Side-chain edits in a minibinder against an Actinomycetes antitoxin-family protein

The target was an antitoxin Xre/MbcA/ParS-like toxin-binding domain-containing protein from Actinomycetes.

Target sequence: MAYRRAITLDVREVTRRLNASLGGTLVSALAGSSDTKSSHKWAKSTGPNPRPETVKRLYFAYEQWQKVSEAEGEHTARVWFIGANPWLGYDTPVNAIREGRLPEVATAAQALVDDSFSG

Starting binder sequence: MSLKEKLKKLKEEKNKLLKEIAGMKNAEDVLKFAEENGKSLQEYIADKNLFGYELMDDPEFDPEDEELKKLADEIMETMKEIPKAYAKLNQ

Folding the sequences together gives this model.
């Protein structure tokens, strides 16, 4: 038995971290909610459980946040989420995630990370 | 300036920006915008989007206030429409 355990963040902790990094309105939007307070409700231990597709979007967004912010810093990552992106047909990552276009967003994030290492 | 006044001003600015982008015909128009505003069109769009999210995250923002909600919804709609208009310039 391995003593090392995998630490898997539950969706409430993921949402809490996203809120701190991107703000609750943006997190609610990328998750597909029209209520700007939804992400704060999901972050609470006593809050509603988000739907499965919402959970998927939240974990995905957190993965992309970590990738982009580690490569470019947090300010650039925030701007990246809301900026027109040529890999997305000039749509924004927030809009694309809301629409469920997750592979396209992952490709856009990887392109940015790959560009950071080119020199 | 109050939160409501900031949202109204941002709504007006984003609607004006959307019309301005819709009237652009080519890359030269985009470059002229950048010269006039001291930053690229893409950067200008992102800055306005970021400000919008910051205003809606303000503790005084109450989504149950009918007028604030309407302003926020209009601003959010422009966040969807402006990238579409910009995309047409790059096709």
């Amino acid at each position: 038995m391995a003593y090392r355990r995998a630490i898997t963040l539950d969706v409430r902790e993921v949402t809490r971290r996203l809120n701190a990094s991107l703000g609750g309105t943006l997190v609610s939007a990328l998750a597909g909610s029209s209520d700007t307070k939804s992400s704060h409700k999901w972050a609470k231990s006593t809050g509603p459980n988000p739907r499965p597709e919402t959970v998927k979007r939240l974990y995905f967004a957190y993965e992309q946040w970590q990738k982009v912010s580690e490569a470019e810093g947090e300010h650039t990552a925030r701007v990246w989420f809301i900026g027109a992106n040529p890999w997305l047909g000039y749509d924004t990552p927030v809009n694309a995630i809301r629409e469920g276009r997750l592979p396209e967003v992952a490709t856009a994030a990887q392109a940015l990370v790959d560009d950071s290492f080119s020199g | 300036m109050s939160l409501k006044e900031k949202l109204k001003k941002l709504k007006e600015e984003k609607n004006k920006l959307l019309k301005e982008i819709a009237g652009m015909k080519n890359a030269e128009d985009v470059l002229k915008f950048a010269e006039e505003n001291g930053k690229s069109l893409q950067e200008y769009i992102a800055d306005k989007n970021l400000f919008g999210y910051e205003l809606m995250d303000d503790p005084e923002f109450d989504p149950e206030d009918e007028e604030l909600k309407k302003l926020a919804d209009e601003i959010m709609e422009t966040m969807k429409e402006i990238p579409k208009a910009y995309a047409k310039l790059n096709q």

All structures and changes in binding described here were computed predictions, and none was measured.

1. The model estimated that M56Y and D57N together greatly diminished binding. Both positions lay in the binder's third helix, where M56 had touched the target's T25 and formed a backbone hydrogen bond to it. D57 had rested against target G23 and T25, hydrogen-bonding to T25 and to the backbone at G24 and T25. The candidate could not be placed reliably on the target. Asparagine lacks aspartate's charge and tyrosine is bulkier than methionine, so either might have disturbed this site. The starting design remained the incumbent.

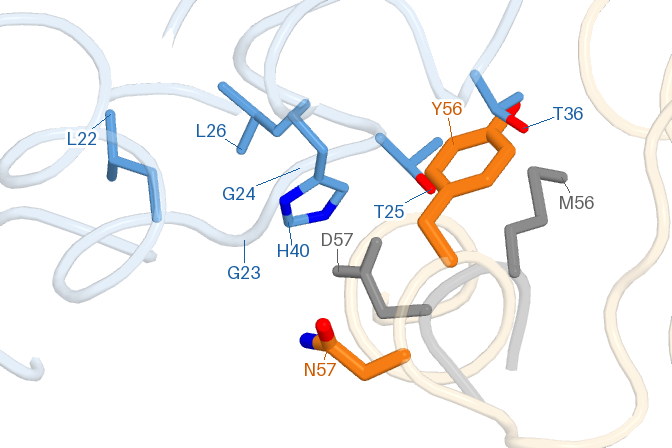
M56Y and D57N are overlaid on the earlier pose near target G23, G24 and T25, with old side chains gray, new ones orange and target residues blue. In every panel, a dashed line is a polar contact in that particular model; the text goes by what most predictions agree on, which may be fewer bonds.

2. The M56N candidate was predicted to bind far worse and was dropped. No dependable pose was found, although D57 was still present. Asparagine retains the backbone that had hydrogen-bonded to the target's T25, so the loss plausibly came from exchanging a long, nonpolar side chain for a short, polar one less able to cover the threonine.

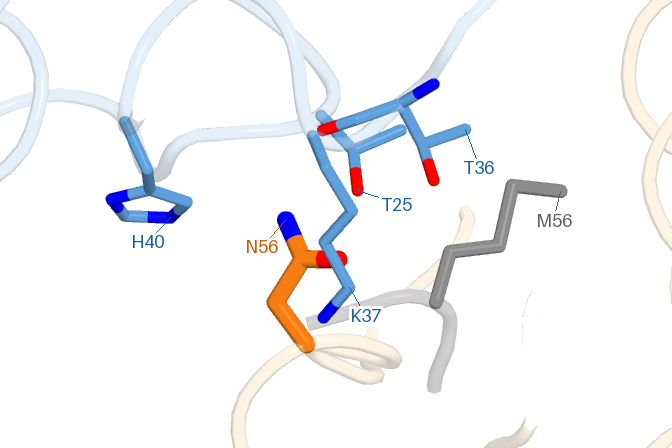
M56N is overlaid on the earlier pose beside target T25, T36, K37 and H40.

3. With N49Q, P63K, Y86M and N90T made together, recognition of the target was expected to deteriorate. In the incumbent, N49 of the third helix had touched target I82 and hydrogen-bonded to its backbone, while P63, in a loop, had met target K37. In the fourth helix, Y86 had contacted target A84, and both Y86 and N90 had lain against target Y90. A new lysine near K37 could have introduced repulsion, but the pose was uncertain and no single edit could be blamed. None was retained.

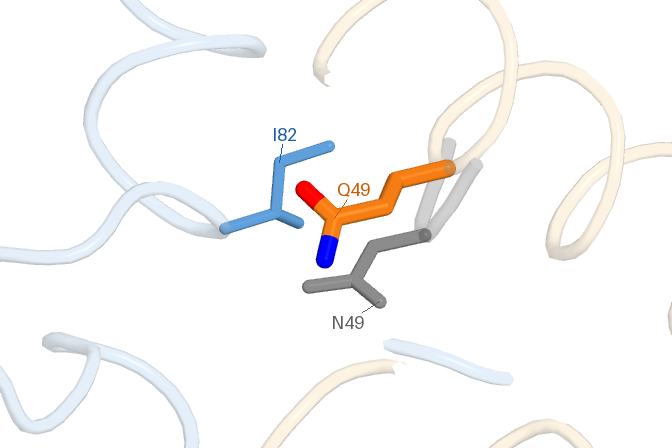
N49Q is shown beside target I82.

4. The pairing of A46N and D57E was computed to be strongly unfavorable and was discarded. A46, in the third helix, had only grazed target V79, I82 and G83, a nonpolar surface offering little to an amide. Glutamate preserved the charge of D57 but added a methylene, which may have carried the carboxylate beyond its hydrogen-bonding position at target G24 and T25. Without a settled pose or separate edits, both explanations remained tentative.

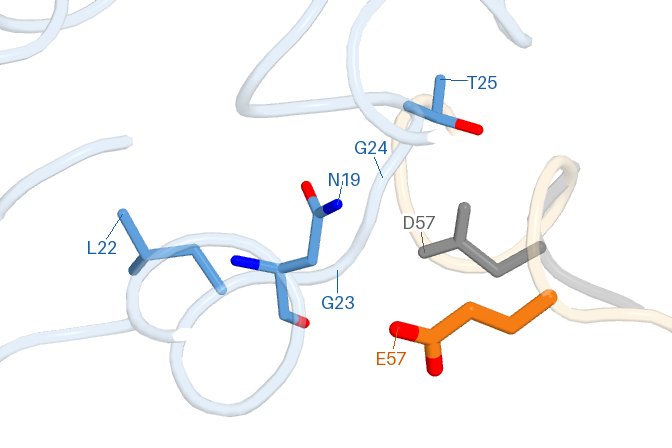
D57E is overlaid on the earlier pose near target G23, G24 and T25.

5. The A87L candidate represented a predicted regression from the incumbent and was set aside. A87, in the fourth helix, had sat against the target's Y90, and with leucine there the binding arrangement became uncertain. Although leucine often suits an aromatic neighbor, the helix may have approached this tyrosine too closely to accommodate the larger side chain.

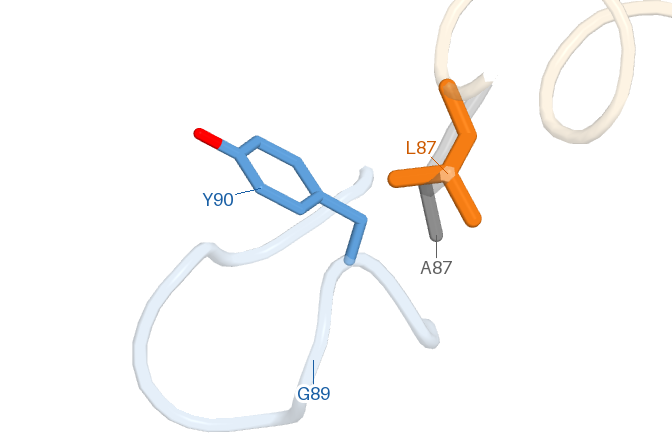
A87L is shown beside target G89 and Y90.

6. The model estimated that Y53F sharply diminished binding. Y53, in the third helix, had lain against target T25, L26 and I82, whereas the candidate had no well-defined pose. The edit removed only a hydroxyl, and no hydrogen bond from that group to the target had been identified, so the contacts did not explain the size of the loss. Tyrosine was kept.

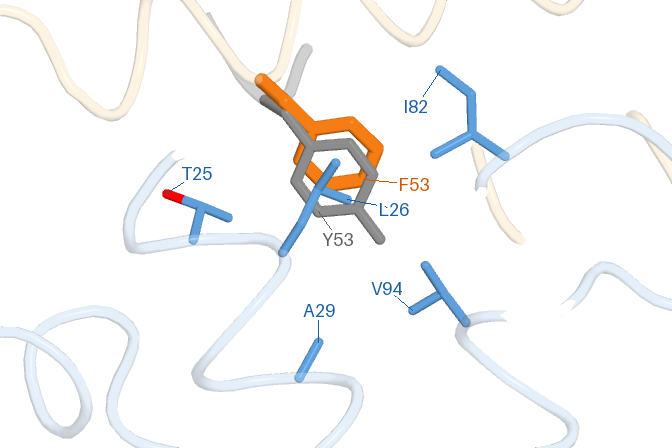
Y53F is shown among target T25, L26, A29, I82 and V94.

7. The candidate carrying Q42H, L50M, P83N and N90M was predicted to bind better and became the incumbent. In the third helix, H42 preserved glutamine's hydrogen bond to the backbone of target A84 and also rested against that residue, while M50 kept the contact with target I82 and reached R78. In the fourth helix, N83 only skimmed the target, much as proline had, and M90 continued to meet target Y90, offering its ring a less polar partner.

Elsewhere, binder A46 gained contact with I82, N49 lost both its contact and its hydrogen bond there, and M56 lost its backbone hydrogen bond to T25. Broader nonpolar contact may have outweighed these losses, but the gain belonged to the four edits jointly.

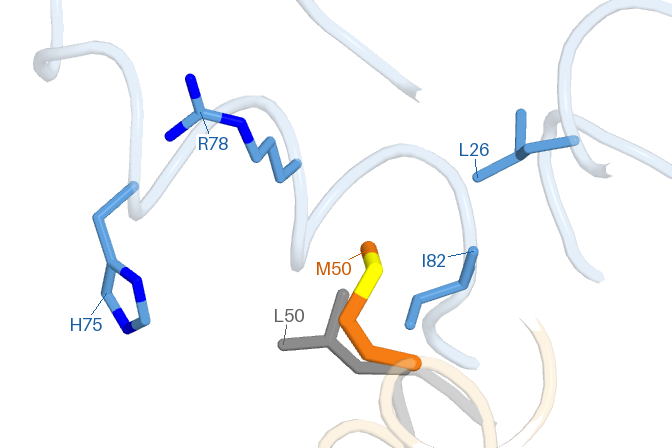
L50M is shown near target L26, H75, R78 and I82.

8. With M50L and M56I introduced, recognition was expected to improve, and both edits were carried forward. The restored L50 touched target R78 and I82 as methionine had, while I56 made only marginal contact with target T25. Binder Y53 lost its contact with I82, and binder K80 no longer lay close to the like-charged R98 of the target. Relief of that repulsion may have helped, but the contacts at the edited positions did not account for the gain.

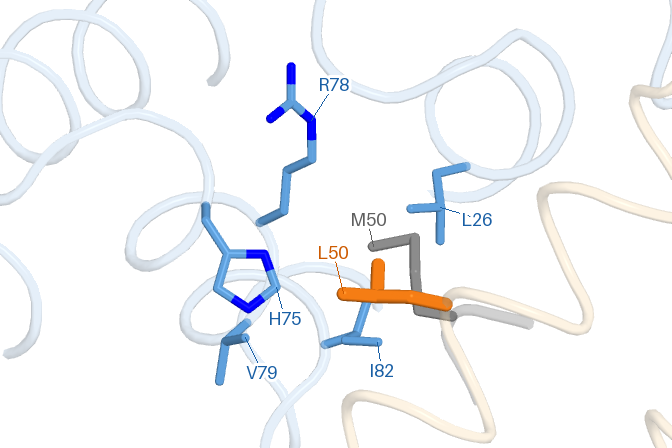
M50L is shown near target L26, R78, V79 and I82.

9. The combination of L50Q and K80W was computed to be highly favorable and gave a new incumbent. K80, in the fourth helix, had made no consistent contact, whereas W80 lay against target A29, V94, N95 and R98. A broad, uncharged indole can cover small nonpolar residues and lie along an arginine without repelling it. Q50 retained the contact with target I82 but gave up R78.

The pose also shifted. Binder H42 moved from target G83 to A84, Y53 regained I82 and I56 closed on T25, while A46 left V79 and D57 lost its hydrogen bond to the G24 backbone. The tryptophan offered the most evident explanation for the gain, although neither edit was tested alone.

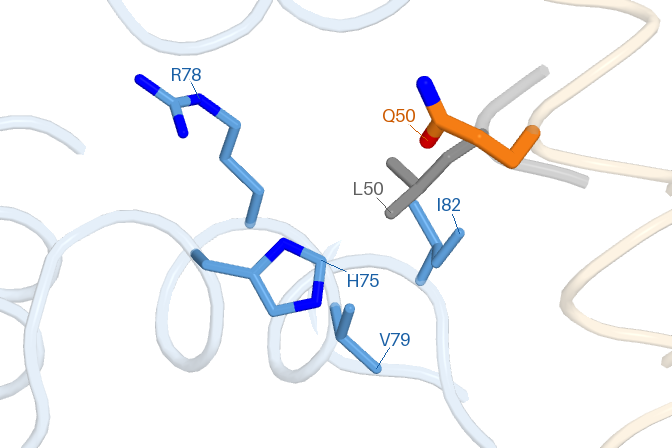
L50Q is shown near target H75, R78, V79 and I82.

10. The I56E candidate marked a large predicted regression and was rejected. In the incumbent, I56 had touched target T25 and T36, and its backbone had hydrogen-bonded to target K37. Glutamate might have paired with that lysine, yet no credible pose emerged. Together with M56N, this suggested that position 56 needed a nonpolar side chain against the threonines.

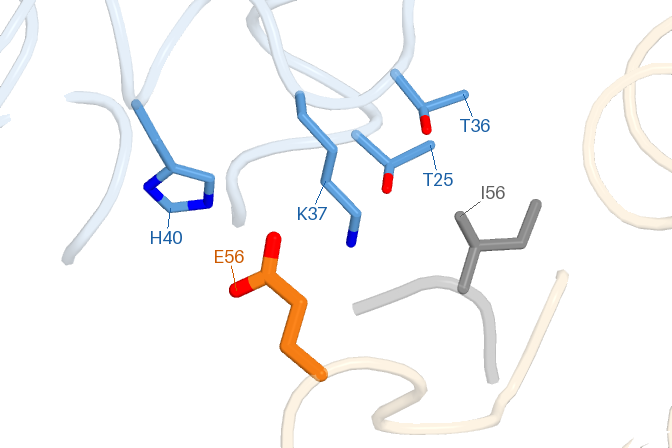
I56E is overlaid on the earlier pose beside target T25, T36, K37 and H40.

11. The model estimated that L31K with Q50L greatly diminished binding, and neither edit was kept. Position 31, in the second helix, made no steady target contact as either residue, and L50 touched target I82 as glutamine had. Elsewhere, target K37 lost its hydrogen bond to the binder's I56 backbone and its contact with binder F61. Lysine might have unsettled the binder's own core, or leucine might have suited the shifted pose less well than the earlier one.

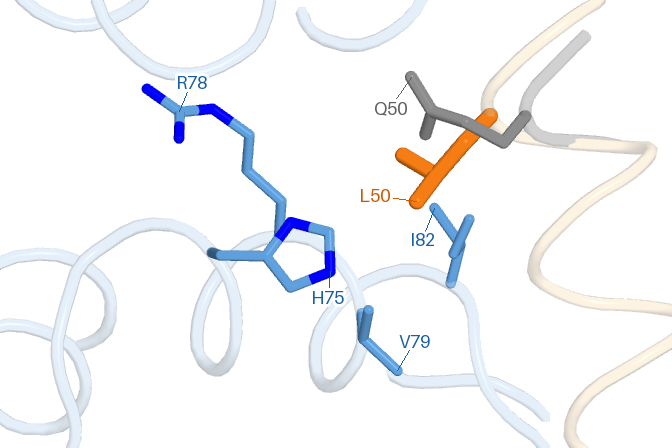
Q50L is shown near target H75, R78, V79 and I82.

12. The F61L candidate was predicted to bind far worse and was dropped. F61, in the loop between the third and fourth helices, had rested against target K37, but leucine made no lasting contact. The hydrogen bond from the binder's I56 backbone to K37 also disappeared, as did the contact of binder W80 with target V94. An aromatic face can engage both the aliphatic chain and the charge of a lysine, which the smaller leucine apparently could not match.

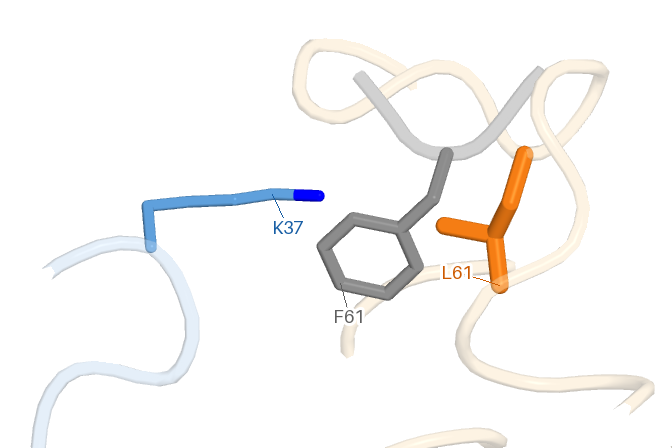
F61L is shown with target K37.

13. With Q50L and E54N made together, recognition was expected to deteriorate markedly, and the incumbent stood. Q50 had touched target I82, while E54, also in the third helix, had had no regular partner on the target. The candidate's placement was unresolved. This second loss involving Q50L cast doubt on leucine in the shifted pose, but asparagine's poor helix propensity offered another possible cause.

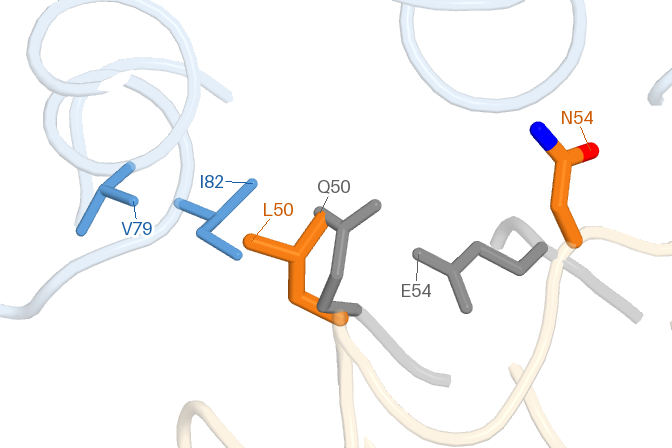
Q50L and E54N are overlaid on the earlier pose, with target V79 and I82 drawn.

14. The F61Y edit was computed to have essentially no effect and was not adopted. Tyrosine preserved the contact with target K37, supporting the inference that an aromatic ring mattered here. Binder H42 gained contact with target G83 but lost its hydrogen bond to A84, and the I56 backbone lost its bond to K37. Because that last bond could go at little cost, its loss alone was unlikely to explain the F61L result.

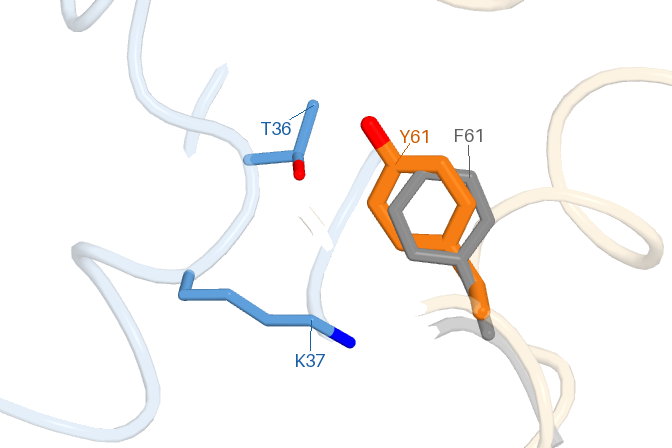
F61Y is shown beside target T36 and K37.

15. The candidate with P63D and M76S represented a large predicted regression and was discarded. P63 had by then only brushed target K37, while M76, in the fourth helix, had lain against target T25. No trustworthy pose was obtained. Serine may have been too short and polar to replace methionine, and removing proline may have loosened the loop carrying binder F61. Any attraction between aspartate and K37 was evidently insufficient.

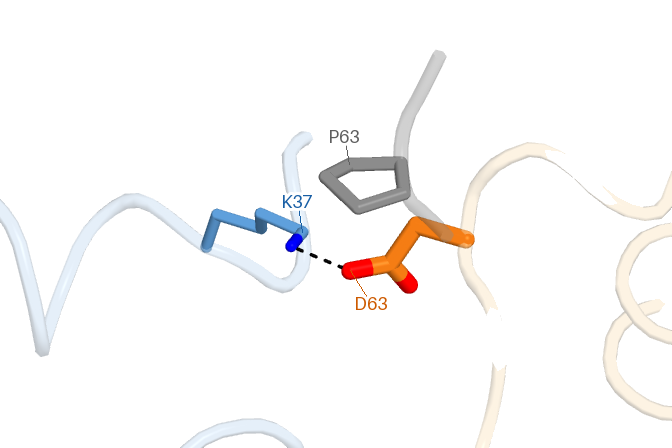
P63D is shown with target K37.

16. The model estimated that A46V boosted binding, and this candidate became the incumbent. Alanine had scarcely reached target I82, whereas valine made full contact with it, and binder H42 additionally met target G83. Since the edit was made alone, the gain could be assigned to it. The added methyl groups probably filled a small gap against the nonpolar isoleucine.

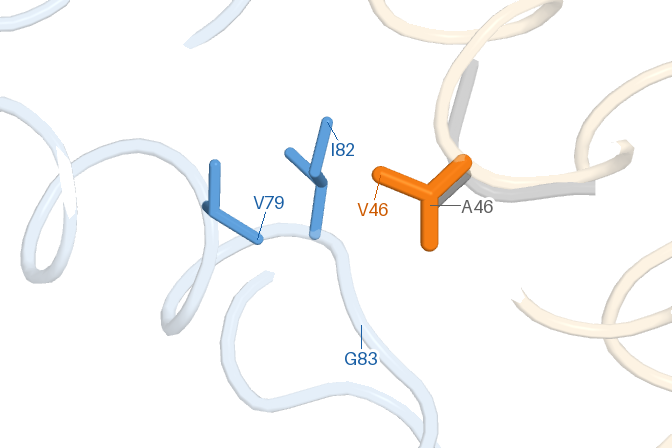
A46V is shown near target V79, I82 and G83.

17. The candidate carrying H42Q and Q50M was predicted to bind about as well as the incumbent, which was retained. Q42 kept the hydrogen bond to the target's A84 backbone but lost histidine's close fit against G83 and A84. M50 extended from target I82 to R78 and V79, and binder N83 gained contact with target T92. The edits may have offset one another, or each may have mattered little.

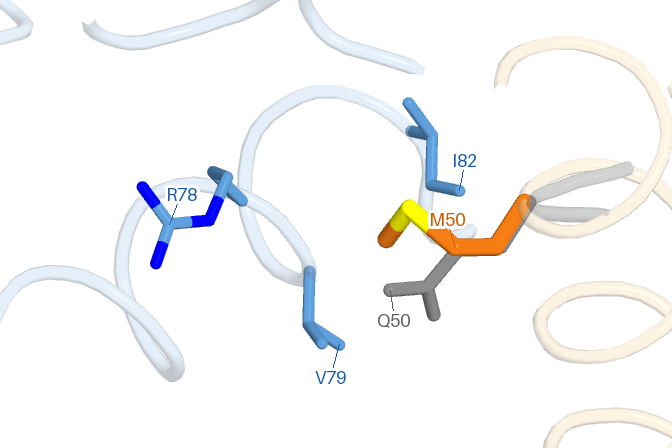
Q50M is shown near target R78, V79 and I82.

18. With D57Q and D73P introduced, recognition was expected to deteriorate severely, and both were rejected. D57 had touched target G23 and hydrogen-bonded to T25, including its backbone, while D73 had lain at the margin of target S34. The candidate could not be positioned with confidence. Glutamine is longer than aspartate and uncharged, making it a doubtful substitute, but proline could equally have distorted the fourth helix.

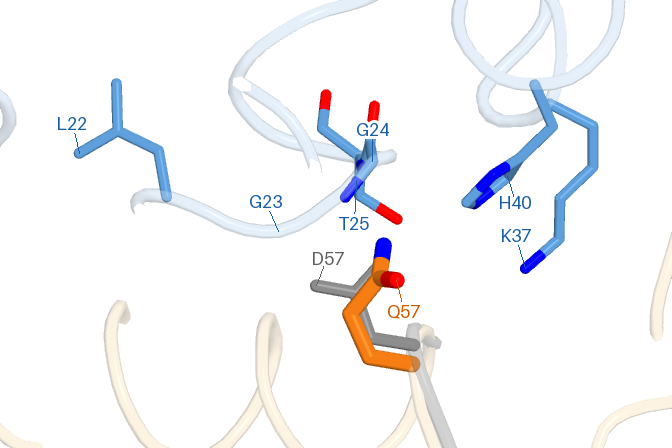
D57Q is overlaid on the earlier pose near target G23, G24, T25 and K37.

The best design overall was candidate 16, which differed from the start by Q42H, A46V, L50Q, M56I, K80W, P83N and N90M. It had a confidently modelled interface and was predicted to bind far better than the starting design.

Final binder sequence: MSLKEKLKKLKEEKNKLLKEIAGMKNAEDVLKFAEENGKSLHEYIVDKNQFGYELIDDPEFDPEDEELKKLADEIMETMWEINKAYAKLMQ

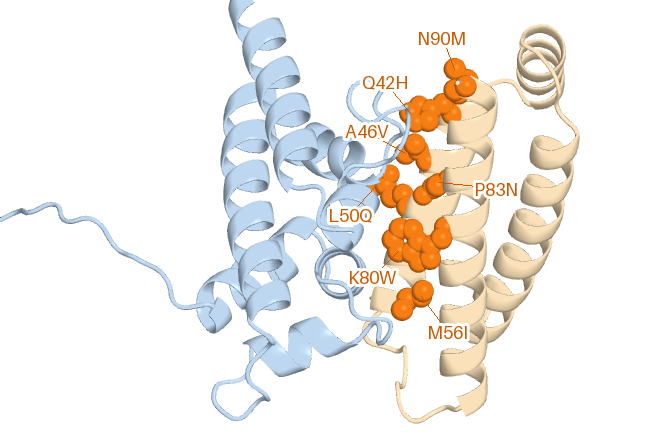
The final complex is shown with the target in pale blue, the binder in pale orange and side chains that differ from the start as orange spheres.

The predictions favored a binder that surrounded the target's T25, using tyrosine at position 53, nonpolar isoleucine at 56, aspartate at 57 for hydrogen bonding, and methionine at 76, although 57 and 76 were never edited alone. They also favored an aromatic residue at 61 against target K37 and valine at 46 against I82. Tryptophan at 80, covering target A29, V94, N95 and R98, accompanied the largest gain.

Binder position 42 accepted histidine or glutamine as a hydrogen-bond partner for the target's A84 backbone, and position 50 accepted glutamine or methionine beside I82, these alternatives having been tested as a pair. Alanine at 87 and methionine at 90 met the target's Y90. The predictions argued against polar or acidic residues at 56, phenylalanine at 53, and leucine at 61 or 87. Less conclusively, they discouraged replacing D57, shortening M76, or returning to leucine at 50 once W80 was in place.